Substitutions in a nanobody against a DUF3006 domain-containing protein

The surface that the starting nanobody covered on its target, a DUF3006 domain-containing protein, was a patch of strands and adjoining loops where nonpolar side chains lay beside positively charged ones. All structures and binding outcomes described here were estimated by computation, and none was measured.

Target sequence: MAKEKTVVIVNVGVALQMFRLEDGSFAKVLPDEEVTLPASVLDLPGLRCLIAREEIEVKDDSATNRKIRAEMAKITKPDPWDSKSVKELEDGGEY

Starting nanobody sequence: QVQLQESGGGLVQPGGSLRLSCAASGSISSIDAMGWYRQPPGKQREWVATIFSDGEIFYADSVKGRFAISRDNAKNTVYLQMNDLKPEDTAVYYCNARWDVYSSWGQGTQVTVSS

Structure prediction before any mutation:
């Protein structure tokens, strides 16, 4: 049986968060909930976005959180709508 | 693009009930979740309830046991049954739909709980 590396993520915001997993299902994380998932989830666009917005963080791994936030900041600039923080989007585009 | 139309808001006495509706139209086949948020006077918008396309339902602690979210898949309409309403439930209630990394919001419907 192959070993699978895991990470623990925590919802540090006040609202339910969700992101799509590779199998097409959703991770659904309540406020303050900790969830153990395969480390490969750190490559998922939804989770990376939530980490960049400081809604979810990798528990006890500030270096990974900073790395993902820095990487996300680099790729959000080419399109004003793709590069905007949630606060800068129209109400219908908040995320 | 998804358009959301809320209805059902109004004025109600404490202890009363209201049922909110939110009809979705447009590119609705891709919607992953629908839910309700509310913005109390002078406060930030806060999450209330979410129903996922797989049927799973979640509530904020402040409304558990009093509010019930449901969905009519044939009409692409989500409902929020609000019972035992309290003055602190006074807010503009917004419908929200999510797909992929995007979401769409309705225009809001006012709910006022006052004696």
């Amino acid at each position: 049986m192959a070993k699978e590396k895991t990470v623990v993520i925590v919802n540090v915001g006040v609202a339910l968060q969700m992101f799509r997993l590779e199998d097409g299902s959703f991770a659904k994380v309540l406020p303050d909930e900790e969830v153990t998932l395969p480390a490969s989830v750190l490559d998922l666009p939804g989770l990376r976005c939530l980490i960049a917005r400081e809604e979810i963080e990798v528990k006890d791994d500030s270096a990974t959180n900073r790395k993902i936030r820095a990487e996300m900041a680099k790729i959000t600039k080419p399109d004003p709508w793709d590069s905007k923080s949630v606060k800068e989007l129209e109400d219908g585009g908040e995320y | 693009q998804v358009q959301l139309q809320e209805s059902g808001g109004g004025l109600v006495q404490p202890g009363g009930s209201l049922r909110l509706s939110c009809a979705a139209s447009g590119s609705i086949s891709s919607i992953d979740a629908m839910g309700w948020y509310r913005q109390p006077p002078g406060k930030q918008r806060e999450w209330v309830a979410t129903i996922f396309s797989d049927g799973e339902i979640f509530y904020a602690d402040s409304v558990k046991g009093r509010f019930a979210i449901s969905r009519d898949n044939a009409k692409n309409t989500v409902y929020l049954q609000m019972n035992d309403l309290k003055p602190e439930d006074t807010a503009v209630y917004y419908c929200n739909a999510r797909w992929d990394v995007y979401s769409s919001w309705g225009q809001g419907t006012q709910v006022t709980v006052s004696s």

Residues are numbered sequentially along each chain, without an antibody numbering scheme. Of the binder's three recognition loops, CDR2 supplied much of the initial interface: Phe52 and Phe58 rested against the target's Leu16 and Lys28, while Asp54 and Glu56 formed salt bridges with that lysine. Each design was made from the running best and compared with it, beginning with this sequence.

Design 1. If the binder took on tyrosine in place of both Glu56 in CDR2 and Arg98 in CDR3, with serine in place of Tyr102 in CDR3, its engagement with the target was predicted to be severely impaired. Glu56 had paired with the target's Lys28, Arg98 had lain against the target's Met18, and Tyr102 had no steady partner. Tyrosine cannot supply glutamate's negative charge, which may have mattered, but the variant gave no reliable bound structure in which to check.

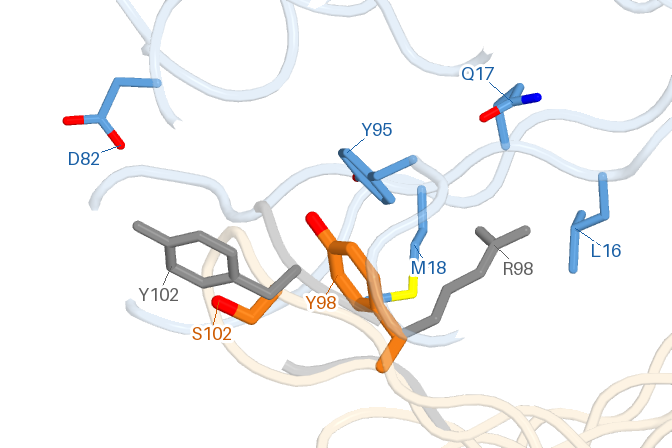
Tyrosine in place of Arg98 and serine in place of Tyr102 are laid onto the earlier pose near the target's Leu16, Met18 and Tyr95, with old side chains gray, new ones orange and target residues blue. The close-ups each come from a single predicted structure, whose polar contacts are dashed; the text goes by what most predictions agree on, which may be fewer bonds.

Design 2. With alanine in place of Ser53 and histidine in place of Phe58 in CDR2, and lysine in place of Arg98, affinity was expected to decrease. Ser53 had only grazed the target's Phe26, whereas Phe58 had covered its Leu16, Lys28 and Leu30. A more polar ring might suit that largely nonpolar patch less well, although the complex was too uncertain to single out any substitution.

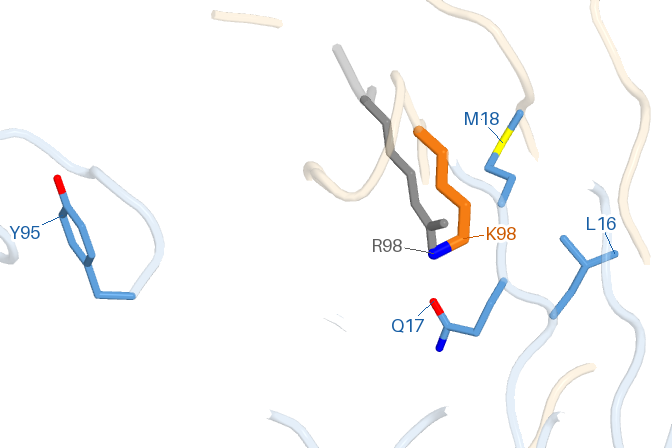
Lysine in place of Arg98 is shown with the target's Leu16, Gln17, Met18 and Tyr95.

Design 3. For the variant with isoleucine in place of Phe52, leucine in place of Arg98 and proline in place of Ser104 in CDR3, the computed strength of binding shrank. The flat ring of Phe52 had spanned the target's Leu16, Met18 and Lys28, and a smaller, branched side chain might cover them less fully. Ser104 had made no steady contact. No dependable pose emerged, so the cause remained open.

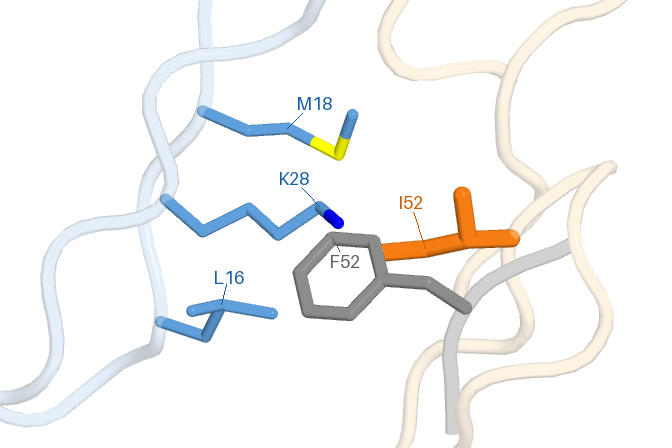
Isoleucine in place of Phe52 is shown with the target's Leu16, Met18 and Lys28.

Design 4. When the binder took on leucine in place of both Phe52 and Arg98, and proline in place of Glu56, its predicted engagement was greatly impaired. Both an aromatic ring and a negative charge were removed from beside the target's Lys28, and proline may also have strained the CDR2 backbone. These were inferences from the old contacts, since the variant could not be placed with confidence.

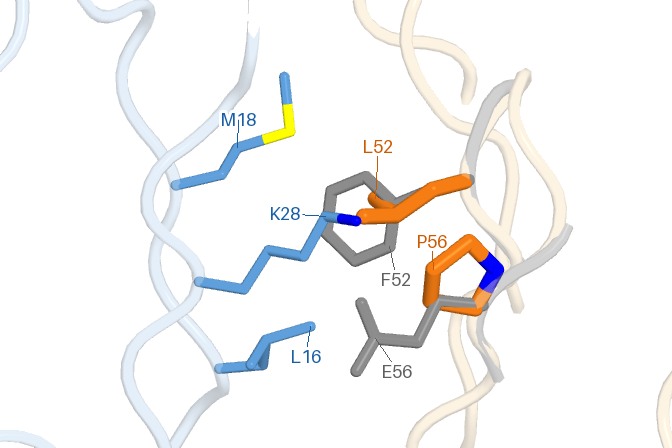
Leucine in place of Phe52 and proline in place of Glu56 are laid onto the earlier pose beside the target's Leu16, Met18 and Lys28.

Design 5. In the event of glutamate in place of Asp32 in CDR1, tyrosine in place of Phe52 and leucine in place of Glu56, affinity was expected to fall sharply. Asp32 had touched the target's Met18 and Phe26 and formed a salt bridge with its Arg20. Glutamate kept that charge and tyrosine kept the ring, but leucine could not pair with the target's Lys28. The pose was again uncertain. Designs 1, 4 and 5 had all lost Glu56, which suggested that its charge was useful without isolating its effect.

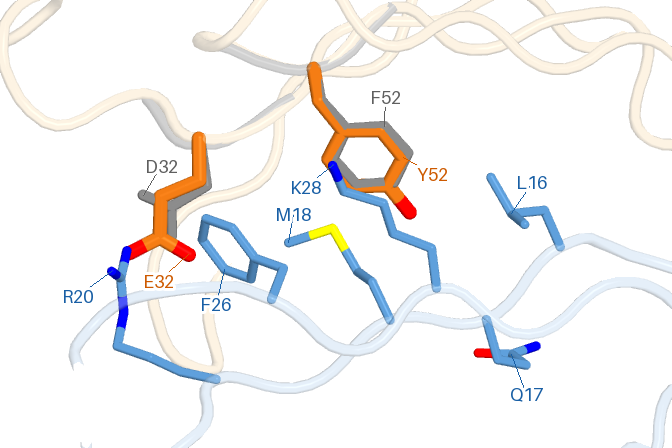
Tyrosine in place of Phe52 and glutamate in place of Asp32 are laid onto the earlier pose near the target's Met18, Arg20, Phe26 and Lys28.

Design 6. For the CDR3 variant with methionine in place of Asp100, isoleucine in place of Val101 and alanine in place of Ser103, the modelled strength of binding stayed about the same. Positions 100 and 103 had no steady partners before or after. Val101 had brushed the target's Gly46, and in a shifted pose the larger isoleucine reached Cys49 on the same helix. That contact brought no clear net gain, and the starting sequence remained the running best.

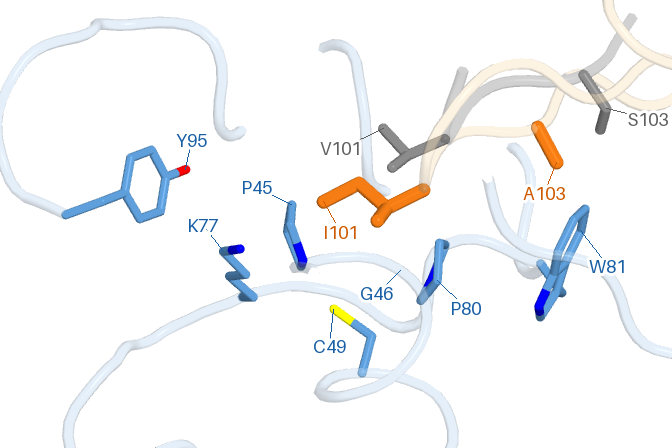
Isoleucine in place of Val101 and alanine in place of Ser103 are shown with target residues including Pro45, Gly46 and Cys49.

Design 7. If the binder took on leucine in place of both Arg98 and Ser104, and threonine in place of Ser103, its engagement was predicted to be impaired. Only Arg98 had made steady contact, with the target's Met18, which should be a reasonable neighbour for leucine too. The old contacts therefore did not explain the loss, and no trustworthy new pose was found.

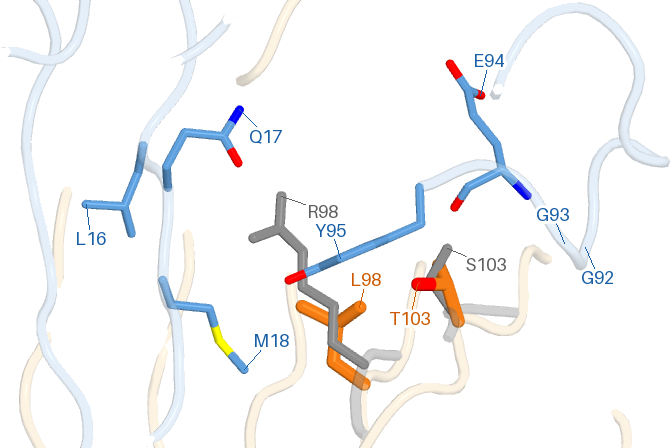
Leucine in place of Arg98 and threonine in place of Ser103 are laid onto the earlier pose near the target's Leu16, Met18, Glu94 and Tyr95.

Design 8. With asparagine in place of Asp32, leucine in place of Phe58 and isoleucine in place of Val101, affinity was expected to increase greatly. The pose shifted, and Ile101 settled among the target's Phe19, Gly46, Cys49 and Leu50, while its backbone formed a hydrogen bond with the target's Arg53. The binder's framework Tyr37 and its Arg98 gained hydrogen bonds to the backbone of the target's Leu16. In exchange, Asn32 lost the salt bridge to Arg20, Leu58 only skimmed Leu30, and framework Trp47 left Ala15 and Leu16. Burying isoleucine in a nonpolar pocket plausibly helped, but it had brought no net gain in design 6, so the credit belonged to the combination. All three substitutions were carried forward in the new running best.

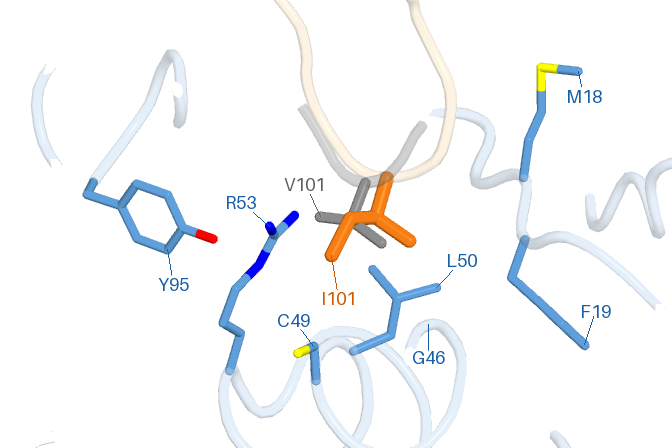
Isoleucine in place of Val101 is shown with the target's Phe19, Gly46, Cys49, Leu50 and Arg53, the old binder being laid onto the new pose.

Design 9. For the variant with serine in place of Asp100, phenylalanine in place of Tyr102 and proline in place of Ser103, computed binding weakened greatly. As the pose moved, position 100 left the target's Phe26 to hydrogen-bond with Glu90, Phe102 lay against the target's Arg53 and Val86, and position 103 lost a glancing contact with Glu94. The binder's Ala33 and Trp47 gained packing on the target's Met18 and Leu16, but Asn32, Thr50 and Arg98 lost theirs on that same pair. The new contacts apparently did not make up for the old.

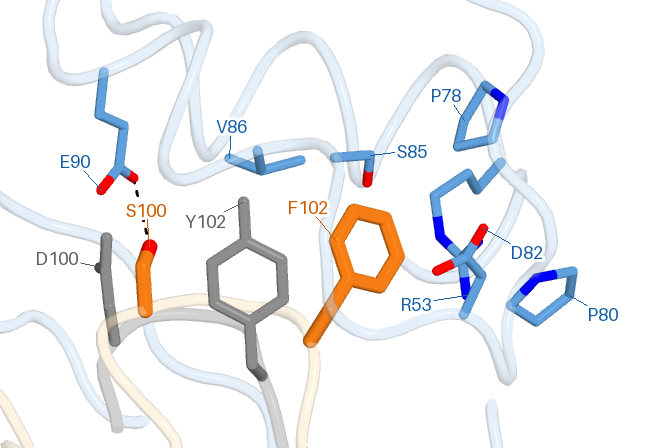
Phenylalanine in place of Tyr102 and serine in place of Asp100 are shown with the target's Arg53, Val86 and Glu90.

Design 10. When CDR2 took on proline in place of Thr50, asparagine in place of Phe52 and phenylalanine in place of Asp54, engagement was predicted to be severely impaired. Thr50 and Phe52 had both rested on the target's Leu16, and Asp54 had paired with its Lys28. The substitutions put a polar group where nonpolar cover had been and a nonpolar ring where a charge had been. This mismatch was a plausible cause, though the bound arrangement was unresolved.

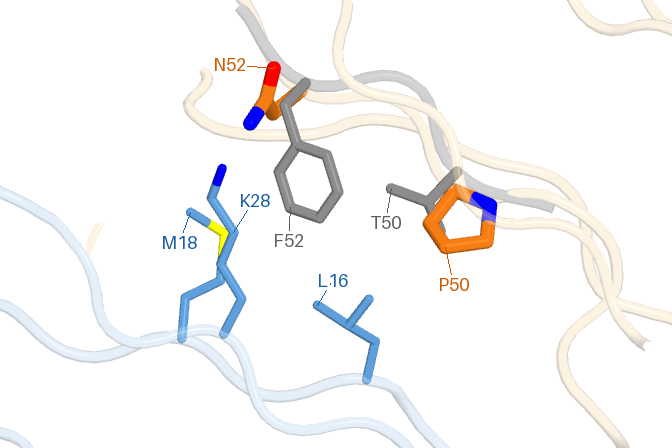
Asparagine in place of Phe52 and proline in place of Thr50 are laid onto the earlier pose beside the target's Leu16, Met18 and Lys28.

Design 11. In the event of aspartate in place of Phe52, tryptophan in place of Asp100 and glutamate in place of Tyr102, affinity was expected to drop steeply. In a shifted pose, Asp52 formed a salt bridge with the target's Lys28 and Glu102 with its Arg53, while Trp100 lay on the target's Pro45, Gly46 and Cys49. The binder's Arg98 also escaped the like charge of Arg53. However, position 52 no longer covered the target's Leu16 and Met18, Asp54 lost its salt bridge, and Ile101 left the target's Phe19. The new charge pairs seemed a poor exchange for that packing.

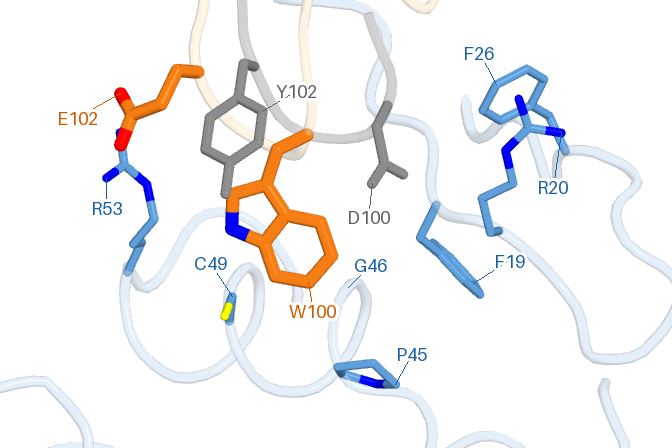
Tryptophan in place of Asp100 and glutamate in place of Tyr102 are shown with the target's Pro45, Gly46, Cys49 and Arg53.

Design 12. For the variant with glycine in place of Phe52, arginine in place of Ile101 and lysine in place of Tyr102, predicted binding shrank drastically. Glycine left no side chain to cover the target's Leu16 and Met18. Arginine brought a positive charge to a position that had occupied a nonpolar pocket beside the target's own Arg53, and lysine added another next door. Any of these could have hurt, and no credible pose was available to distinguish them.

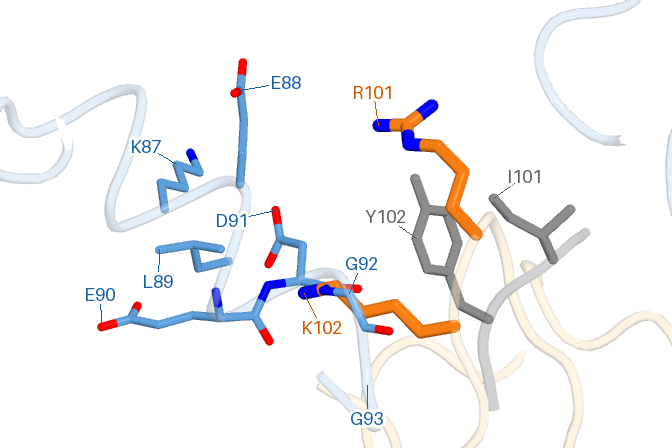
Arginine in place of Ile101 and lysine in place of Tyr102 are laid onto the earlier pose, with the target's stretch from Lys87 to Gly93 drawn.

Design 13. If the binder took on serine in place of both Asn32 and Asp100, and phenylalanine in place of Tyr102, its engagement was predicted to be enhanced. The pose shifted, and both serines touched the target's Phe26, although position 32 lost Met18. Tyr102 had merely brushed the target's Arg53 and Tyr95, whereas Phe102 rested on its nonpolar Pro80 and Leu89, and Ile101 reached Leu89 as well. Design 9 had shared the substitutions at 100 and 102 but settled differently, so their value appeared to depend on positions 32 and 103. This design became the running best.

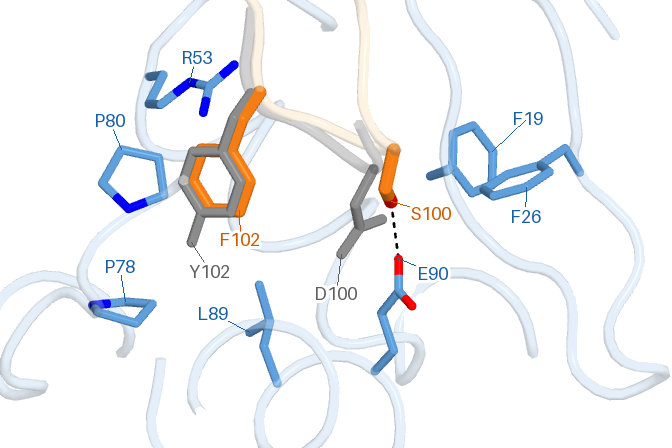
Serine in place of Asp100 and phenylalanine in place of Tyr102 are shown with the target's Phe26, Pro80 and Leu89, the old binder being laid onto the new pose.

Design 14. With asparagine in place of Ser32, leucine in place of Arg98 and proline in place of Ser103, affinity was expected to stay put. Asn32 regained the target's Met18, and Pro103 grazed its Arg53. Leu98 kept contact with Met18 but gave up arginine's packing and hydrogen bonds with the target's Leu16 and Gln17, while Ile101 and Phe102 left Leu89. Arginine was evidently dispensable in this setting, despite the poorer predictions for earlier variants containing Leu98. Design 13 remained the running best.

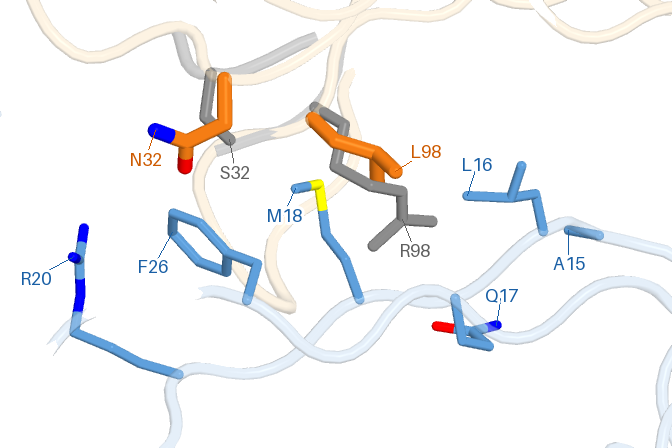
Leucine in place of Arg98 and asparagine in place of Ser32 are shown with the target's Leu16, Gln17, Met18 and Phe26.

Design 15. For the variant with alanine in place of Asp54, leucine in place of Ile101 and aspartate in place of Ser104, modelled binding weakened greatly. Alanine could not keep the salt bridge to the target's Lys28, and leucine, though the same size as isoleucine, branches differently and may have fitted the pocket by the target's Phe19 less well. Ser104 had no steady partner. Without a reliable pose, these effects could not be separated.

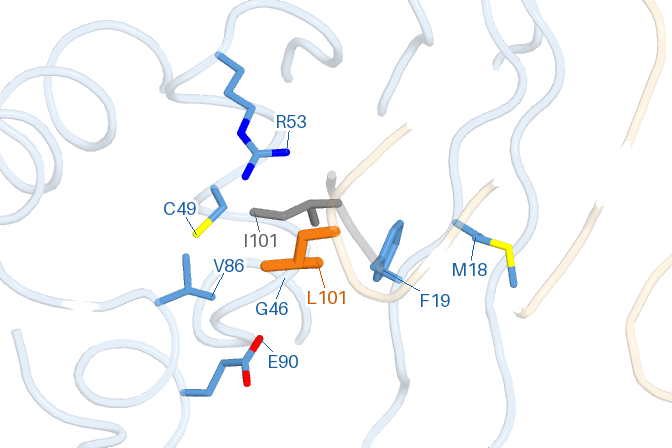
Leucine in place of Ile101 is shown with the target's Phe19, Gly46, Cys49 and Arg53.

Design 16. When CDR3 took on leucine in place of Arg98, arginine in place of Trp99 and proline in place of Ser103, engagement was predicted to be enhanced. Leu98 and Pro103 behaved as in design 14. Trp99 had lain against the target's Pro80, Trp81 and Val86, whereas Arg99 hydrogen-bonded to the backbone of its Asp91, in an acidic stretch that should suit a positive side chain. Ser100 gained a hydrogen bond to the backbone of the target's Tyr95, and Ile101 exchanged Leu89 for Tyr95, while Trp47 lost the target's Pro31. Arg99 was a plausible contributor, but the comparison with design 14 was not clean because position 32 also differed. All three substitutions were kept.

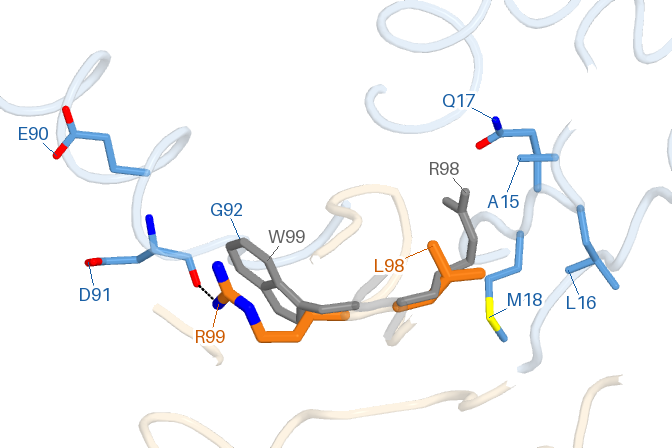
Leucine in place of Arg98 and arginine in place of Trp99 are shown with the target's Leu16, Met18, Glu90 and Asp91.

Design 16 was the best overall, with a confidently modelled interface and far better predicted binding than the start. It combined the surviving substitutions of designs 8, 13 and 16: Ser32, Leu58, Leu98, Arg99, Ser100, Ile101, Phe102 and Pro103.

Final nanobody sequence: QVQLQESGGGLVQPGGSLRLSCAASGSISSISAMGWYRQPPGKQREWVATIFSDGEILYADSVKGRFAISRDNAKNTVYLQMNDLKPEDTAVYYCNALRSIFPSWGQGTQVTVSS

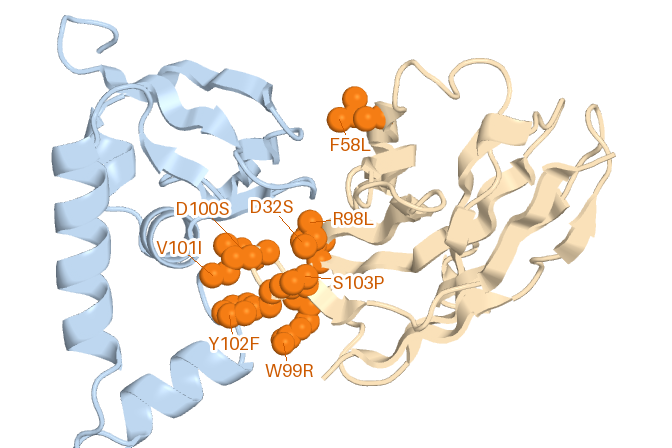
The whole final complex is shown with the target pale blue, the binder pale orange and the side chains that differ from the start as orange spheres.

Against this target, the predictions favored nonpolar cover for Leu16 and Met18, supplied by the binder's Phe52 together with Trp47, Thr50 and Leu98, and acidic side chains at binder positions 54 and 56 for the target's Lys28. The framework added Tyr37, bonded to the backbone of the target's Leu16, and Gln44 against its Val14. In CDR3 they favored isoleucine at 101 for the pocket formed by the target's Phe19, Gly46, Cys49 and Leu50, with arginine at 99, serine at 100 and phenylalanine at 102 engaging the target's tail from Asp91 to Tyr95. Small serines at 32 and 100 sufficed beside the target's Phe26, and neither the salt bridge to its Arg20 nor a ring at binder position 58 was required. The predictions argued against replacing Phe52, removing either CDR2 acid, exchanging Ile101 for leucine or arginine, and trading nonpolar packing for new salt bridges, although each was seen only alongside other substitutions.